Interviewer: Which surface of the target does this binder cover?

Designer: A largely helical stretch toward the C-terminus of a SKP1-like protein from Camelineae, mixing hydrophobic patches with polar loops. A three-helix minibinder of 66 residues lies across it.

Interviewer: The target sequence is: MSAKIIKLKSSDGESFEIKEEAARQSQTIFHLIDDDCTDKEIPVPNVTGKILSMVVEYLNKHHVGDANPSTDEDLKKWDAEFMQIDQSTIFDLIMAANHLNIKSLTDLTCQTVADMIKEETPKQIRQRFNIENDFTPEEEKAVLKNYQKAFE

The starting binder is: QFEALMKLVEVIAEAHLDEDAEEYKEYVEALIQFLRKYAKNEEERKKALELARKLFQIYKDYKKNQ

Modelled complex:
């Protein structure tokens, strides 16, 4: 079983350990791994301990180095349960997954939001995210120009 | 981070490719207004407008291939 343990530190000071194999799912963490990484904690800025713990949990579930790897169906069920969290936590995960370059978690979290709102109208989406329908005349022209160019 | 929000907008827009053109346009407008709410500078506002063009082009290509 694997050798290296990677130590991570959240922005609010919580420490986490993760196997190097699981950490390789994050391009950002993988590029920060020092060849002499036995002594160094890798700070993860702008990610709280709450969110980093969820990221570590995801990475541990999804890495392929286990002796008893999960089936695709097991992972889909686990992901669905993992996403039973409130909208603000999902947005924090989107930000963290993107910052850490974890493509599969970014895809999962973004798709979860898209699924949550797929039946909503543009007006309802504006209400959900507190967005004003407030393009300036210049912005309206720019968007209209882009629309017209696409359909020429 | 703005890049994360741009990725979210792309995924949301993809869920609406089956709409008619005018409805899809309204979704893109709402999503670009969402991105503008979080844009910190002119570079990010320009990126949002470029994304709008990309989303409209994706829609055109999708409908052409149906």
């Amino acid at each position: 079983m694997s050798a290296k343990i990677i130590k991570l530190k959240s922005s609010d000071g919580e420490s986490f350990e993760i196997k190097e194999e699981a950490a390789r799912q994050s391009q950002t963490i993988f590029h920060l791994i020092d060849d002499d990484c036995t002594d160094k904690e890798i700070p993860v800025p702008n990610v709280t301990g709450k969110i980093l713990s969820m990221v570590v949990e995801y990475l541990n579930k999804h890495h392929v180095g286990d002796a008893n790897p999960s089936t695709d169906e097991d992972l889909k069920k686990w992901d669905a349960e993992f996403m039973q969290i409130d909208q603000s936590t999902i947005f924090d995960l989107i930000m963290a997954a993107n910052h850490l370059n974890i493509k599969s978690l970014t895809d999962l979290t973004c798709q979860t939001v898209a699924d949550m709102i797929k039946e909503e109208t543009p007006k309802q989406i504006r209400q959900r995210f507190n967005i004003e329908n407030d393009f300036t005349p210049e912005e309206e022209k720019a968007v209209l120009k882009n629309y017209q160019k696409a359909f020429e | 981070q703005f890049e994360a929000l741009m990725k979210l907008v792309e995924v949301i827009a993809e869920a609406h490719l089956d709409e008619d053109a005018e409805e899809y346009k309204e979704y893109v407008e709402a999503l670009i207004q969402f991105l503008r709410k979080y844009a910190k500078n002119e570079e990010e506002r320009k990126k949002a407008l470029e994304l709008a063009r990309k989303l409209f082009q994706i829609y055109k290509d999708y409908k052409k291939n149906q």

What kind of evidence do we have?

Designer: All structures and binding outcomes here are computed, and none is measured. Each variant is compared with the incumbent, the best design so far. Replacements are always in the binder, and any residue numbered above 66 belongs to the target.

Interviewer: I'm tempted to drop Q1Y with E29I. Would that mean missing a better binder?

Designer: No, drop it; predicted binding declines sharply. Y1 rests on the target's M95, which Q1 only grazes. In helix 2, I29 keeps the glutamate's contact with F135 and adds E140, but nearby E26 and I32 lose their contacts. Either replacement could be responsible.

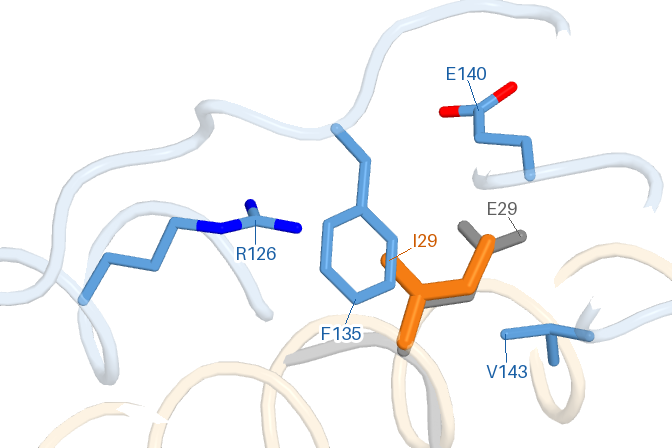
E29I near target R126, F135, E140 and V143, with the old side chain gray, the new one orange and target residues blue. In every panel, a dashed line is a polar contact in that particular model; the discussion ignores those that don't recur across predictions.

Interviewer: Does binding survive A4M with R53H intact?

Designer: No, it is predicted to weaken greatly. In helix 1, A4 sits against M95 and N98. Methionine leaves M95 for T106 and C110, while the binder's L8 loses F91 and I94, suggesting that the bulk displaces the helix. H53 keeps the arginine's contact with N146 and removes a like-charge approach to K149.

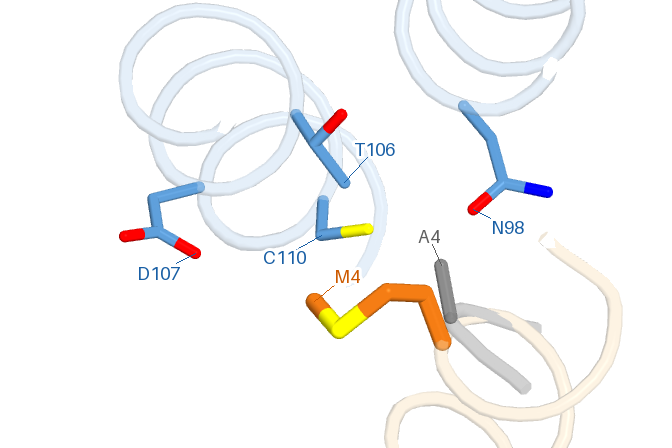
A4M with target N98, T106, D107 and C110, the old binder laid onto the new pose.

Interviewer: Estimate whether A30V with A52S improves, impairs or maintains binding.

Designer: Likely improves, by the prediction. In helix 2, valine keeps the alanine's contacts with P122 and R126 and adds I125, plausibly filling spare hydrophobic space. In helix 3, A52 hardly reaches N146, whereas serine hydrogen-bonds to it. They share the credit, and both carry forward in the new incumbent.

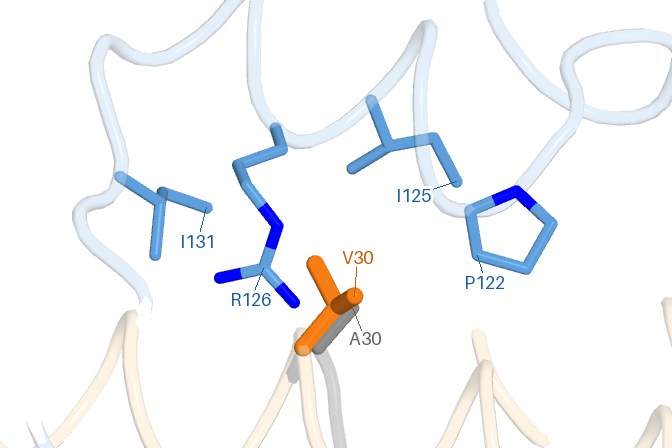
A30V with target P122, I125, R126 and I131.

Interviewer: Does A4Q with E26F help or hurt?

Designer: It hurts badly in the model. Q4 touches M95 as well as the alanine's partner N98, and F26 lies against P122 just as the glutamate does. The contacts don't explain the loss.

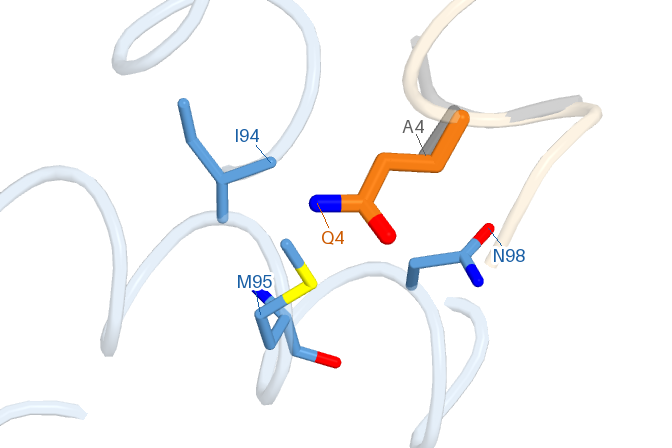
A4Q with target I94, M95 and N98.

Interviewer: Tell me what A4R with E29D does to affinity.

Designer: It lowers predicted affinity steeply. Arginine leaves N98 and forms a salt bridge with D107, but comes close to the positive K103. The binder's L5 loses M95, and L8 again loses F91 and I94. D29 still touches F135. Every larger residue tried at position 4 accompanies a large loss, so I infer that it needs to be small, though none is tested alone.

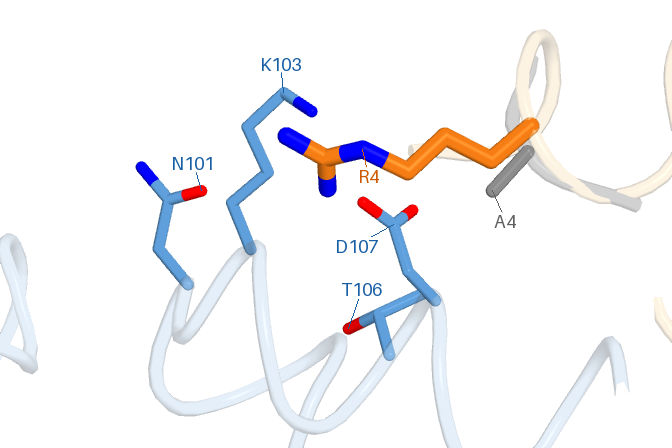
A4R with target N101, K103, T106 and D107, the old binder laid onto the new pose.

Interviewer: If I drop V11I with E29Q, do I miss a better binder?

Designer: No, computed binding declines. I11 adds A114 to the valine's contacts with C110 and Q111, and Q29 stays on F135, so the contacts offer no clear cause. Isoleucine, aspartate and glutamine at position 29 all appear in losing pairs, hinting that glutamate's length and charge together matter.

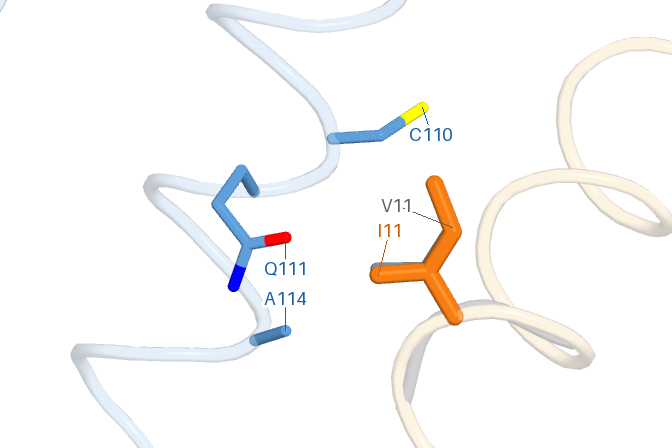
V11I with target C110, Q111 and A114.

Interviewer: Does binding come through H16F with R36K intact?

Designer: Yes, and it is predicted to improve. F16 keeps the histidine's contact with K118 and reaches I125, a suitable partner for a nonpolar ring. K36 preserves the arginine's salt bridges with D134 and E139, gives up F135 and hydrogen-bonds to the D134 backbone. Their effects can't be separated, and both join the incumbent.

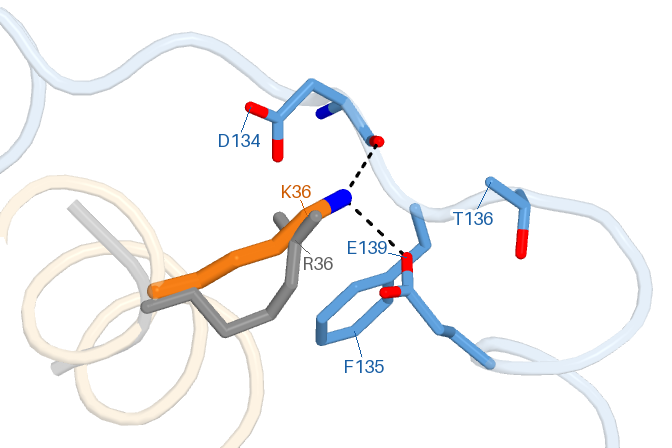
R36K with target D134, F135, T136 and E139.

Interviewer: What is your estimate for L8P with A21E?

Designer: It likely impairs binding, the model says. L8 nestles among F91, I94, C110 and V113. Proline keeps only I94 and C110, and tends to distort helices. E21 adds a hydrogen bond to Y147, which the alanine only touches, and reaches F151, but the pair still loses ground.

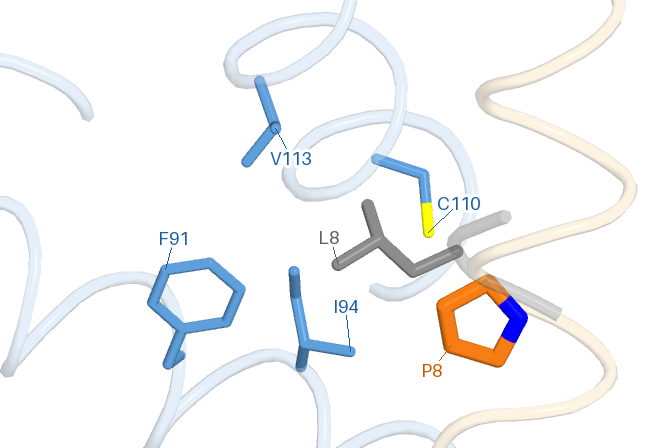
L8P with target F91, I94, C110 and V113.

Interviewer: Does Q33I with L49E help or hurt?

Designer: It hurts, with a large predicted loss. Q33 hydrogen-bonds to R126 and N133, which isoleucine cannot do as it settles against I131 and F135. In helix 3, L49 lies against E139 and makes a backbone hydrogen bond to N146. Glutamate loses both, perhaps repelled by E139.

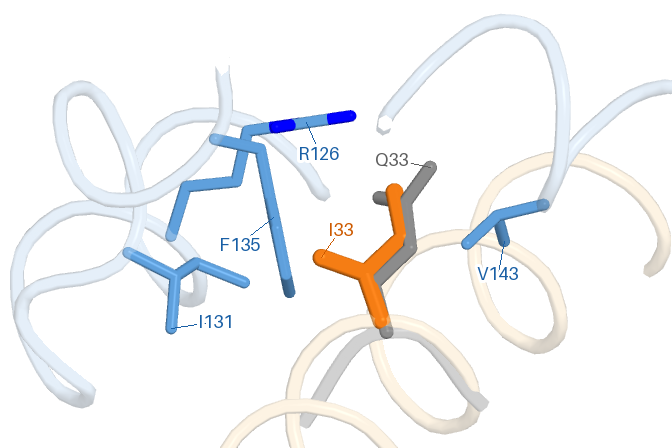
Q33I with target R126, I131, F135 and V143, the old binder laid onto the new pose.

Interviewer: Tell me what Q1S with I58L does to affinity.

Designer: It leaves predicted affinity about the same. Serine trades the glutamine's glancing contact with M95 for a hydrogen bond to N98, possibly worth little at a flexible chain end. Neither residue at position 58 touches the target steadily. The incumbent stays.

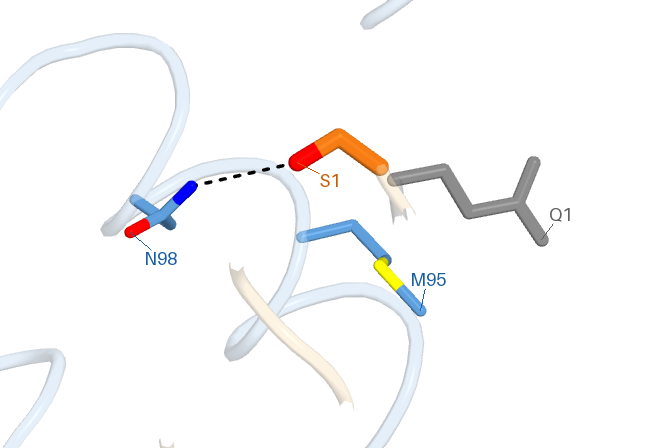
Q1S with target M95 and N98.

Interviewer: Would dropping Q1I with K37I cost me a better binder?

Designer: No, modelled binding falls a long way. I1 rests more fully on M95 than glutamine does. K37 hydrogen-bonds to the backbone of F129 and N130, whereas isoleucine merely touches I131, and the binder's Q33 loses N133 too. I suspect the loss of polar anchoring to this loop, although I1 may contribute.

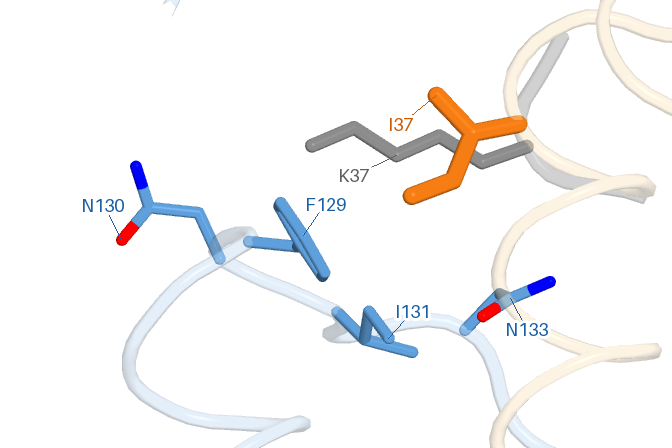
K37I with target F129, N130, I131 and N133.

Interviewer: Does binding survive R45E with F56E?

Designer: No, it weakens drastically in the prediction. R45 forms a salt bridge with E139, and F56 lies across V143, N146 and Y147. Neither glutamate makes steady contact. One puts a negative charge by an acidic site and the other removes a ring from a largely hydrophobic patch, so both are plausible causes.

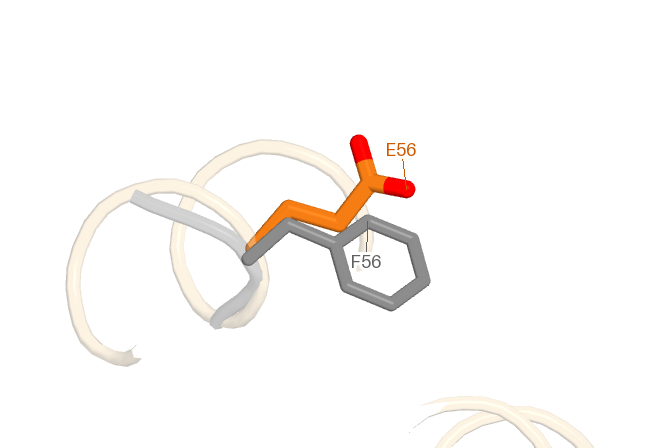
F56E, the old binder laid onto the new pose, with no target residue close enough to draw.

Interviewer: Estimate the effect of E22I with K25Y.

Designer: It likely maintains binding, as computed. Isoleucine forfeits the hydrogen bond from E22 to Y147. Tyrosine keeps the lysine's contact with Y147, adds V143 and L144, and hydrogen-bonds to the L144 backbone. Gain and loss may cancel, and neither replacement carries forward.

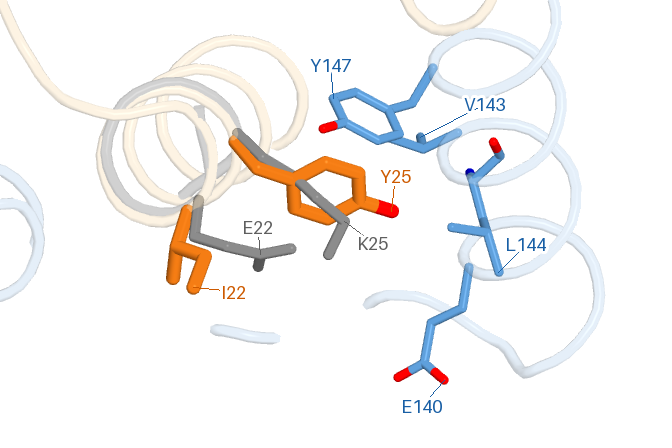
K25Y and E22I with target E140, V143, L144 and Y147.

Interviewer: Does Q33Y with L49T help or hurt?

Designer: It hurts predicted binding severely. Tyrosine touches I131, N133 and F135 but lacks the glutamine's hydrogen bonds to R126 and N133. T49 keeps the backbone bond to N146 and shifts from E139 to A142. Both variants at position 33 lose those glutamine bonds, suggesting they matter, but both also replace L49.

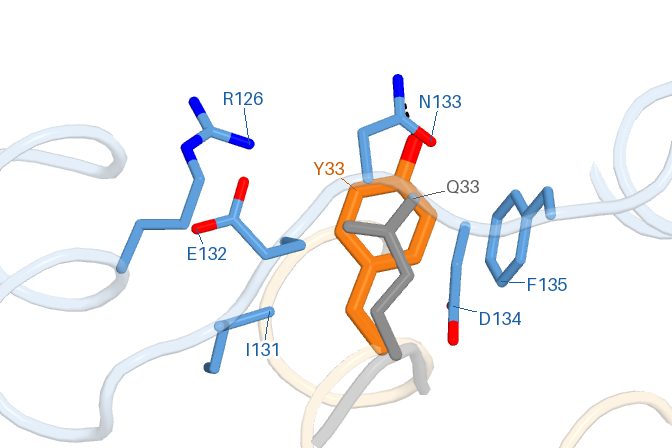
Q33Y with target R126, I131, E132, N133, D134 and F135.

Interviewer: Tell me what L8V with F34I does to affinity.

Designer: It lowers computed affinity greatly. The shorter valine loses F91 and V113, as proline does, probably leaving the pocket underfilled. I34 retains the phenylalanine's partners, F129 and I131, though losing the ring could also cost something.

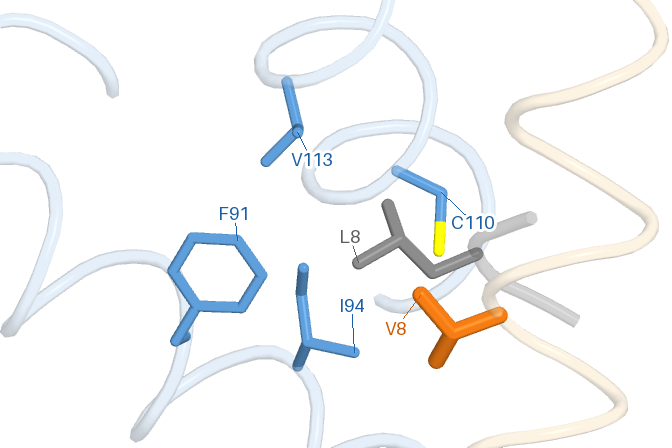
L8V with target F91, I94, C110 and V113.

Interviewer: I'm tempted to drop L8F with K60I. Would I miss a better binder?

Designer: No, predicted binding declines. F8 keeps all the leucine's partners, but neighbouring K7 and V11 lose D107 and Q111, as with proline and valine. The pocket may favor leucine's particular shape. I60 complicates that reading, since it trades the lysine's hydrogen bond to the A150 backbone for contact with F151.

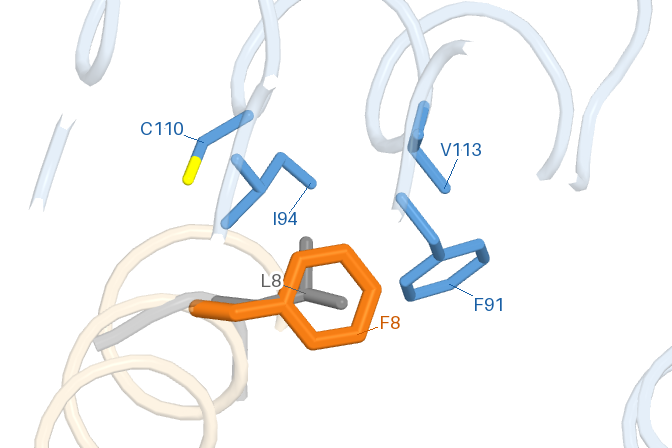
L8F with target F91, I94, C110 and V113.

Interviewer: Does binding survive K7L with Y62W intact?

Designer: Yes, it is predicted to be about unchanged. Leucine gives up the salt bridge from K7 to D107 and only brushes T106, so that bridge seems dispensable. Position 62 has no steady target contact with either ring. The incumbent stays.

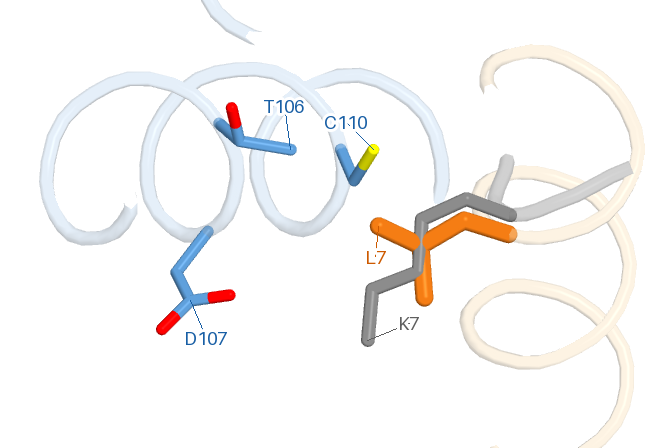
K7L with target T106, D107 and C110.

Interviewer: Which design is best overall?

Designer: The one carrying H16F, A30V, R36K and A52S, predicted to bind better than the start, with a confidently modelled interface: QFEALMKLVEVIAEAFLDEDAEEYKEYVEVLIQFLKKYAKNEEERKKALELSRKLFQIYKDYKKNQ

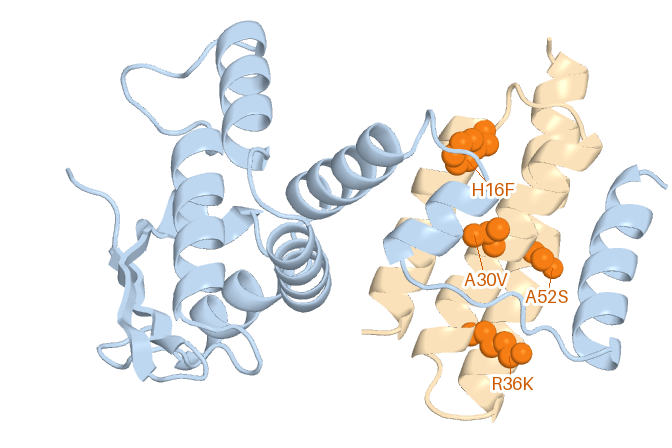
The whole final complex, target pale blue and binder pale orange, with side chains that differ from the start as orange spheres.

Interviewer: So what does this target want from a binder?

Designer: With the caution that replacements come in pairs, the predictions favor close hydrophobic fit alongside specific polar anchors. Helix 1 does best with a small A4, leucine at position 8 in the pocket around F91 and V113, and phenylalanine at 16 reaching I125.

In helix 2, they favor keeping E29 and F34, with valine at 30 against P122 and I125. Q33 and K37 supply hydrogen bonds to the target between R126 and N133, and K36 supplies positive charge for D134 and E139. In helix 3, they favor a positive R45, a nonpolar L49, a small hydrogen-bonding S52 by N146, and an aromatic F56 against V143 and Y147.

Positions 7, 58 and 62 appear more tolerant. The predictions argue against bulk at position 4, reshaping position 8, glutamate at 45, 49 or 56, and trading the loop's hydrogen bonds for hydrophobic contact.